Designing a minibinder against a CHAD domain-containing protein

The target is a CHAD domain-containing protein from Planctomycetia.

Target sequence: MRSSPVASTLALNPLKNPSYPARTHFGERPALEARIKACDEKLGAVRRKFALLGNHPRRADYAKLVFQLQGARDQFADAAYRMVREAGGLYHEDHERLEVAERAFSFILRRWDAVAP

Starting binder: SIEEWERRFDRVLAAFLDYLRRQGDPFYGRLAELARAENRVFLARARKGGTPPEEHLERFRRFVVVLAGPPELREEFRV

All structures and binding effects here are computed, and it would take experiments to confirm them.

The first binder mutant is F27M/A44G/K48F/F60Y. F27 rests against the target's L65, F107, I108 and R111, while A44 and K48 meet target E93, with K48 also touching Y91. F60 only grazes target Q75. Per the model, binding drops sharply relative to the starting design, which remains the current lead. No reliable pose emerges. Losing the K48 salt bridge to E93 or putting glycine in a helix could hurt, but the changes can't be separated.

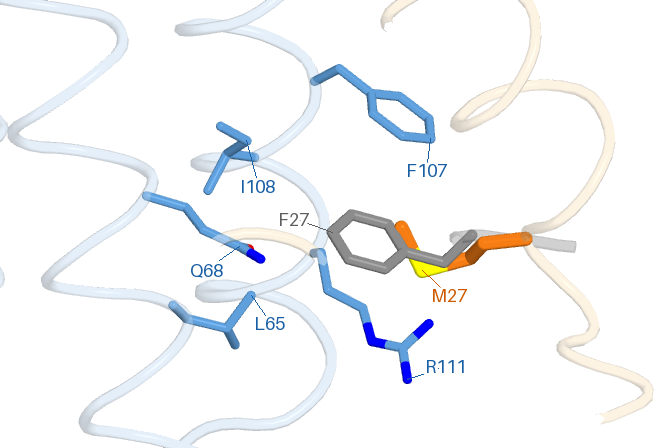
F27M laid onto the earlier pose near target L65, F107, I108 and R111, with the old side chain gray, the new one orange and target residues blue. Here and below, any dashes link polar atoms that lie close in one sampled model; some don't hold up in repeat predictions, and the text doesn't count them.

R30E/V41A alters helix 2, where R30 leans on target F107 and V41 on target E93, E96 and R97. It would seem that the pair leaves predicted affinity much higher, and it becomes the current lead. E30 keeps F107 and adds a salt bridge to target R110, while A41 keeps E96 and R97. The binder shifts, bringing its F63 onto target A104. Better charge matching and a smaller side chain that lets the helix settle may both contribute.

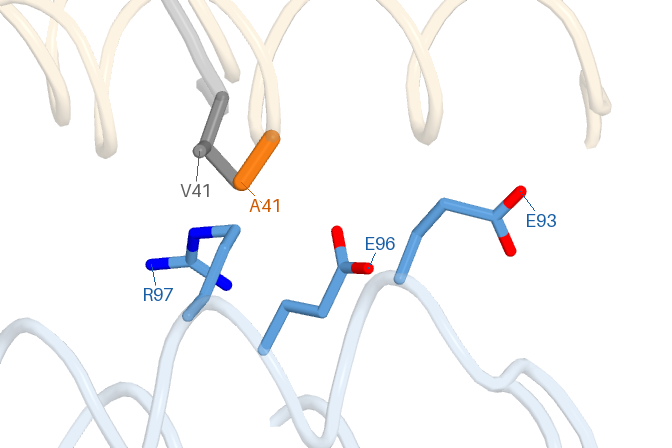
V41A with target E93, E96 and R97.

F63L changes the helix 3 residue that now sits on target A104. The modelled interaction loses a great deal of strength against the current lead, and the binder finds no dependable placement. Leucine is still hydrophobic, so the likely issue is shape: alanine's tiny side chain leaves room that a broad ring fills better.

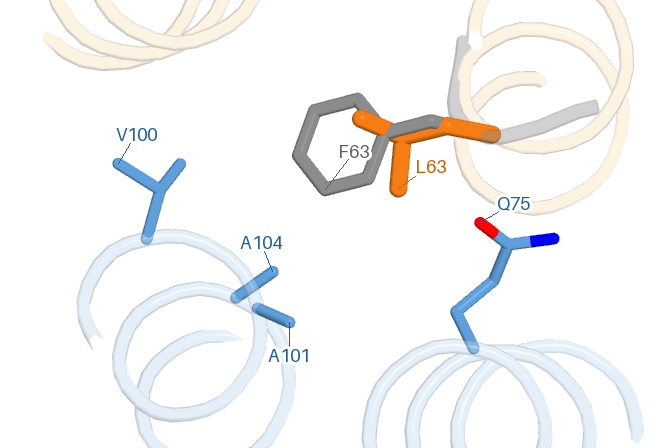
F63L laid onto the earlier pose, with target Q75, V100, A101 and A104.

R59E/V66T is also in helix 3. R59 forms a salt bridge with target D78 but lies near the positive R82 and R97, and V66 nestles against target Q68, G71 and A72. For this mutant, predicted binding is diminished. That happens even though E59 pairs with R82 and R97, and T66 hydrogen bonds to target Q75. The bridge to D78 and the backbone hydrogen bond to Q68 are gone, and the new polar contacts may not repay those losses.

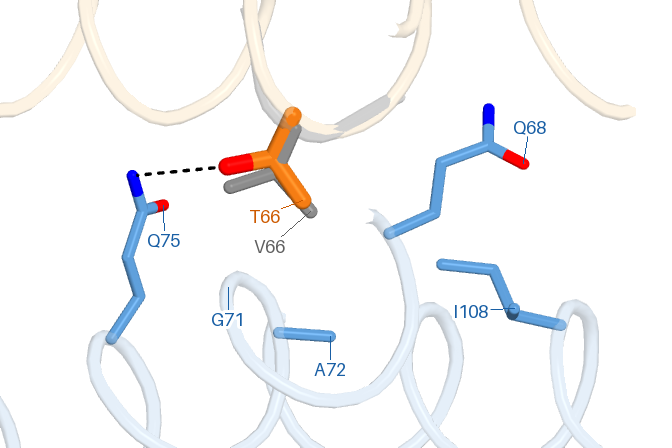
V66T with target Q68, G71, A72, Q75 and I108.

F42E/V66E replaces F42, which lies against target R97, and V66 on its Q68, G71 and A72 patch. The variant's computed grip is far looser than before. E42 bridges to R97 and E66 hydrogen bonds to target Q75, but of the old patch only G71 remains. The pose moves, and binder E38 leaves target R97 and V100. A charge is plausibly a poor match for the snug site at 66, though E42 may share the blame.

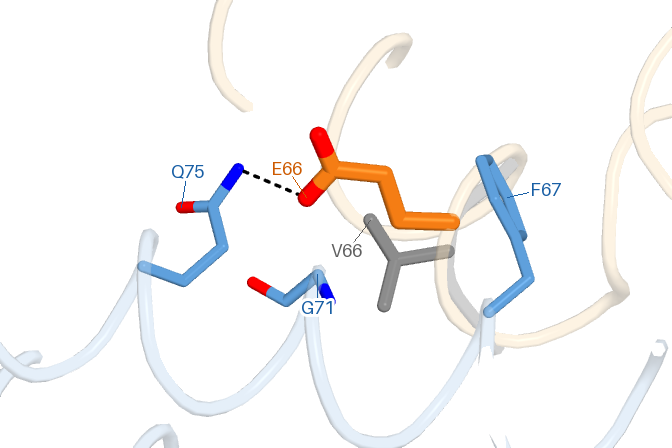
V66E with target F67, G71 and Q75, the old binder laid onto the new pose.

A68F enlarges a helix 3 residue that just brushes target K64 and Q68. Per the model, binding falls steeply from the current lead. The ring finds no lasting partner, and the binder shifts, costing helix 2 its contacts from E30 to target R110, L34 to F107 and E38 to V100. The added bulk probably disturbs how the helices sit.

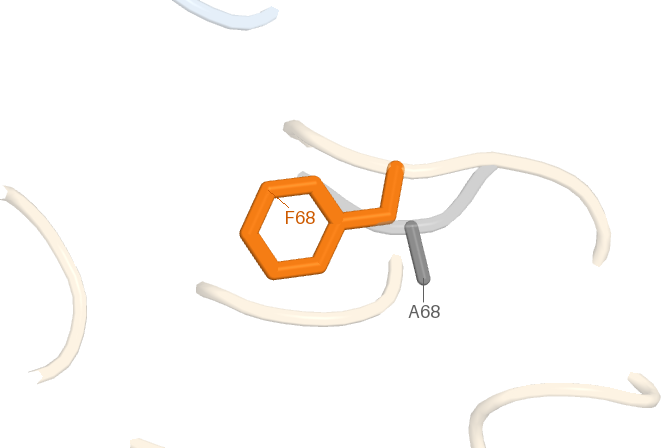
A68F, the old binder laid onto the new pose, with no target residue close enough to draw.

E55D/R62Q/V66F/L67N runs along helix 3. E55 pairs with target R82, R62 skims Q75, and V66 and L67 both make backbone hydrogen bonds to target Q68. It would seem that the set leaves predicted affinity much lower, with no trustworthy pose. A ring crowding the small G71 and A72 of the target is one candidate cause, and a polar side chain at 67 is another.

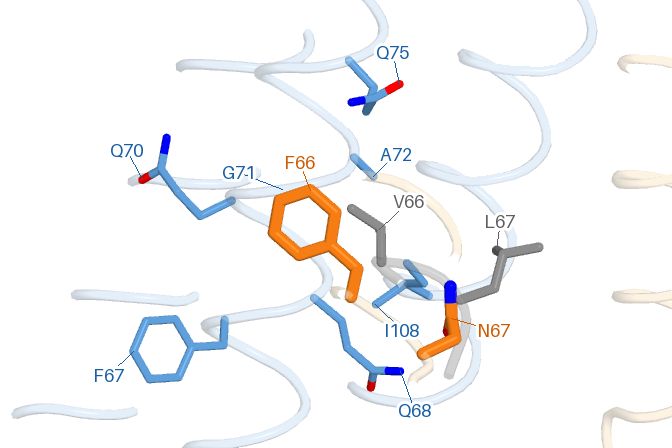
V66F/L67N laid onto the earlier pose, with target Q68, G71, A72 and Q75.

E55W on its own replaces the glutamate paired with target R82. The predicted interaction keeps about the strength of the current lead, so the change is not carried forward. W55 lies against R82, and binder T51 picks up a hydrogen bond to that arginine. The salt bridge appears replaceable, perhaps because an aromatic face also suits arginine.

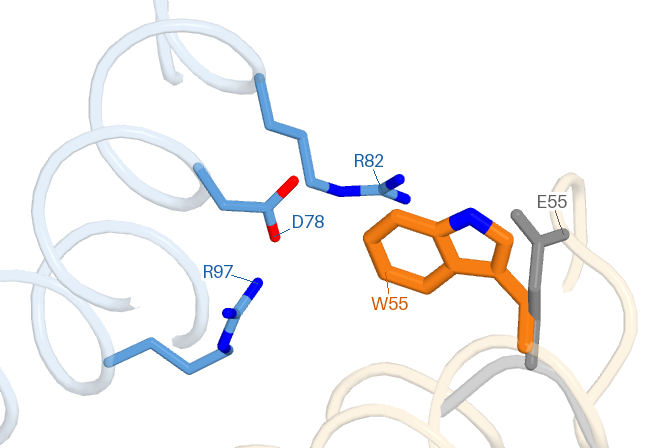
E55W with target D78, R82 and R97.

E38M is in the middle of helix 2, where E38 touches target V100 and forms a salt bridge with R97. Predicted target binding is enhanced, and this mutant becomes the current lead. M38 keeps contact with R97 and V100 and also reaches target A101. The site seems to value a flexible, nonpolar chain, which can lie along the arginine's carbon stem, more than it values the charge pair.

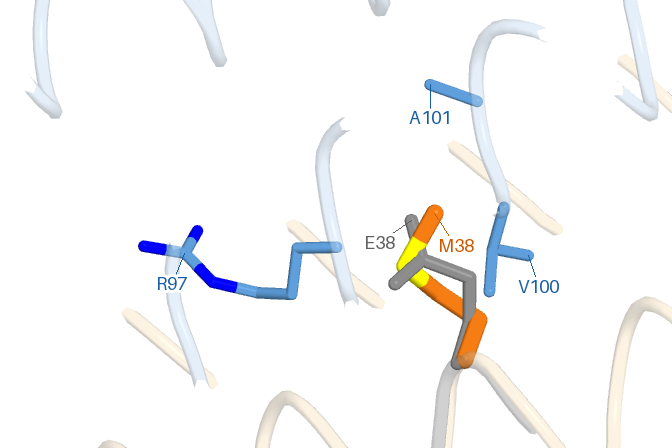
E38M with target R97, V100 and A101.

F27D changes the loop residue resting on target F107 and R111. The variant's modelled grip is no tighter or looser than before, and the current lead stands. D27 still touches F107, and both it and binder D25 form salt bridges to R111. Charge pairing apparently makes up for the lost ring.

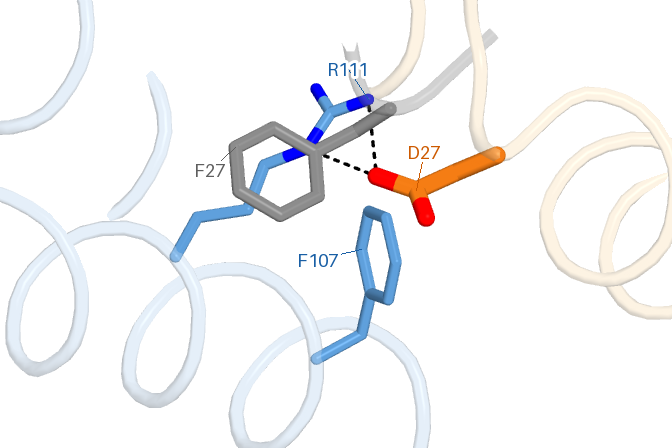
F27D with target F107 and R111.

M38I/F63R replaces M38, on target R97, V100 and A101, and F63, now on target Q75 and A104. Per the model, binding moves far downward from the current lead. I38 holds only V100, R63 holds only Q75, and binder R59 loses its bridge to target D78. A shorter, branched side chain and a charge beside a nonpolar patch could each be costly.

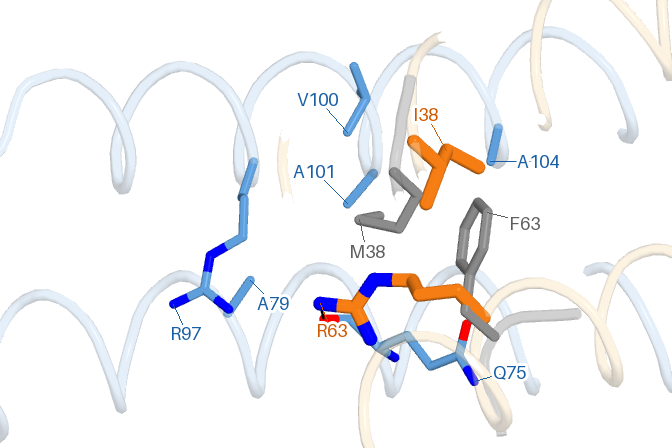
M38I/F63R with target Q75, R97, V100, A101 and A104.

In E30D/E33L/K48P/R62M, E30 touches target F107, and K48 lies on Y91 while bridging to E93. E33 and R62 are only marginally in contact with target R103 and Q75. It would seem that these changes leave computed affinity lower. D30 and M62 behave much like their predecessors, while L33 and P48 have no stable partner. Proline is my main suspect, since it gives up Y91 and E93 and fits helices poorly, but it isn't tested alone.

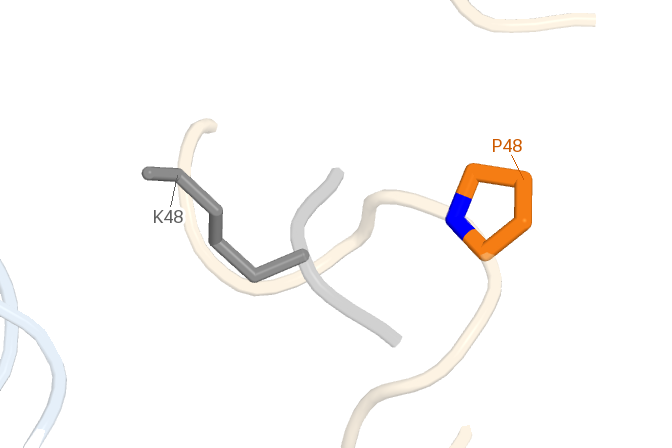
K48P, the old binder laid onto the new pose, with no target residue near enough to draw.

M38F puts a ring where methionine spans target R97, V100 and A101. The predicted interaction loses much of its strength against the current lead. F38 keeps V100 and A101 but lets go of R97, as I38 did. Hydrophobicity alone seems insufficient here, and the side chain probably needs to be slim and flexible.

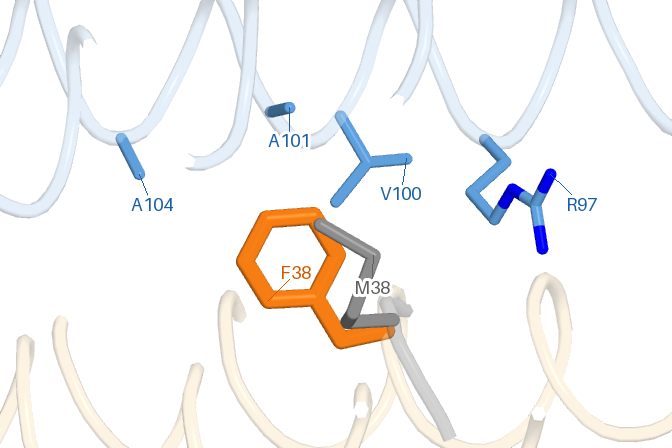
M38F with target R97, V100, A101 and A104, the old binder laid onto the new pose.

F27H/M38Q/F42N/V64A takes away F27 from target F107 and R111, M38 from R97, V100 and A101, and F42 from R97. Binder V64 has no consistent target contact. Predicted binding is roughly preserved, and the current lead is kept. H27 stays on F107, Q38 touches R97 and V100 and hydrogen bonds to the R97 backbone, and N42 hydrogen bonds to R97 too. Glutamine resembles methionine in shape, which fits the idea above, although the other changes could mask a cost.

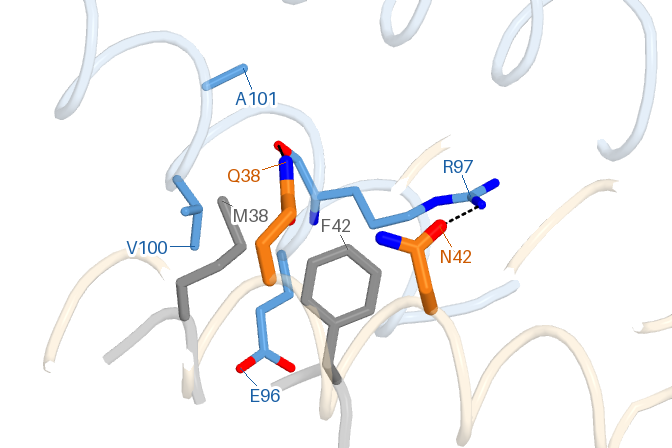
M38Q/F42N with target E96, R97, V100 and A101.

L67Y/A68V sits at the end of helix 3, where L67 makes a backbone hydrogen bond to target Q68 and A68 lightly touches target K64 and Q68. The variant's predicted grip is much looser than before. Y67 reaches target A72, A104 and I108, but the pose shifts and binder F63 comes off A104. The tyrosine may displace F63, or extra bulk at 68 may be unwelcome, as it seemed with A68F.

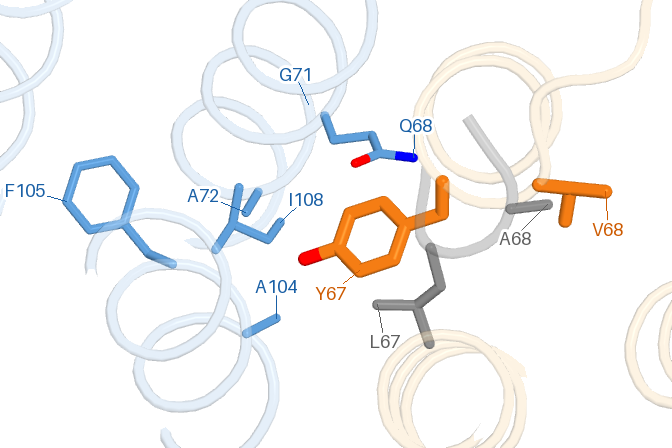
L67Y/A68V with target Q68, G71, A72, A104 and I108.

V66T by itself swaps a methyl for a hydroxyl against target Q68, G71 and A72. Per the model, binding moves downward relative to the current lead. T66 keeps all of valine's contacts and adds a hydrogen bond to target Q75, so the contacts don't explain the loss. Partly burying a hydroxyl may cost more than that bond returns. This change could also account for the R59E/V66T result.

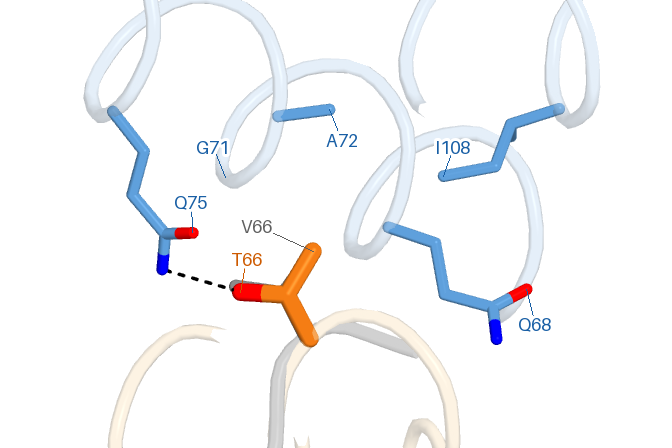
V66T with target Q68, G71, A72, Q75 and I108.

In F27D/F42L/K48R/P70S, F27 starts on target F107 and R111, F42 on R97, and K48 on Y91 and E93, while P70 hardly reaches target K64. It would seem that the combination leaves predicted affinity higher, and it becomes the current lead. Binder D25 and D27 pair with R111, L42 and R48 keep their predecessors' partners, and S70 makes no steady contact. Elsewhere, binder R45 gains a bridge to target E86 and F63 reaches V100. F27D alone made little difference, so the gain presumably involves the other changes, though none can be singled out.

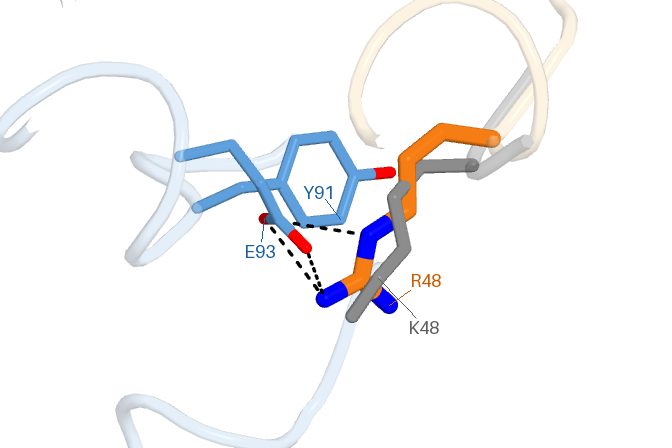
K48R with target Y91 and E93.

D25S/L31V/R62Q/F63N replaces D25, paired with target R111, L31 on F107, R62 at the fringe of Q75, and F63 on V100 and A104. The computed interaction is far weaker than that of the current lead, and no convincing pose is found. Given the F63L result, losing the ring may be enough, but the changes at 25 and 31 could add to it.

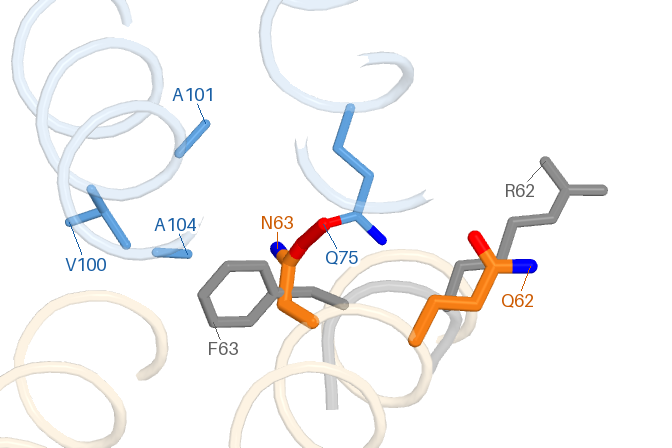
R62Q/F63N with target Q75, V100, A101 and A104.

V66W puts the largest side chain where valine meets target Q68, G71 and A72. For this mutant, predicted binding is diminished. W66 lies across target F67, G71, D74 and Q75, giving up A72 and the backbone hydrogen bond to Q68. It probably cannot tuck in where valine does.

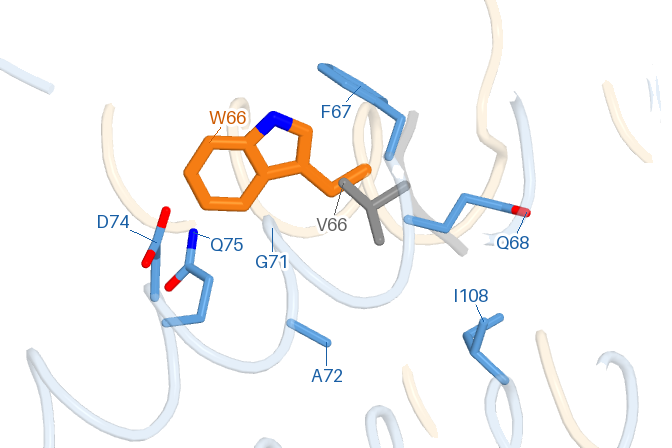
V66W with target F67, Q68, G71, A72, D74 and Q75.

The best design overall carries F27D/R30E/E38M/V41A/F42L/K48R/P70S. It is predicted to bind far better than the start, with a confidently modelled interface.

Final binder: SIEEWERRFDRVLAAFLDYLRRQGDPDYGELAELARAMNRALLARARRGGTPPEEHLERFRRFVVVLAGSPELREEFRV

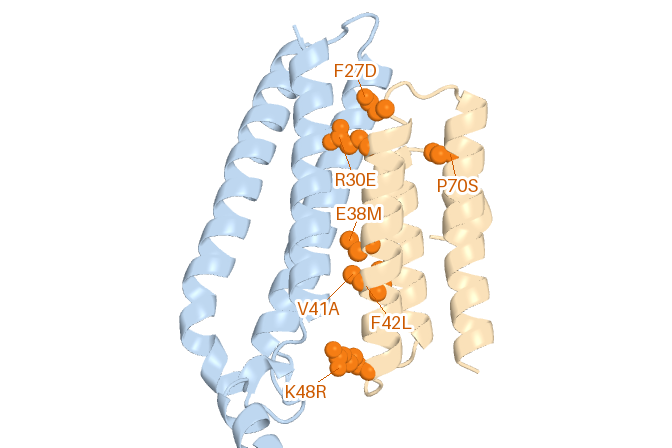
The whole final complex, with the target pale blue, the binder pale orange and side chains that differ from the start as orange spheres.

The predictions favor a well-fitted nonpolar center on target R97, V100, A101, A104 and F107. The clearest preferences are phenylalanine at binder position 63 and a slim, flexible side chain at 38, with methionine the best supported. Binder L31 and L34 cover F107, and A37, A41 and L42 complete the center, although the small residue at 41 was only tested alongside R30E. Against target Q68, G71 and A72, the model prefers compact, nonpolar valine at binder position 66.

Around that center, the favored design matches charges. Acidic binder residues at 25, 27 and 30 face target R111 and R110, arginines at 45 and 48 face target E86, D94 and E93, and binder R59 pairs with target D78. Binder positions 27 and 55 look fairly tolerant.

The predictions argue against removing the ring at 63, adding one at 38, making 66 polar or bulky, and enlarging 68. With less certainty, they also disfavor proline or glycine in helix 2. An extra salt bridge or hydrogen bond is not enough to justify a change, since several mutants gain one and are still predicted to bind less well.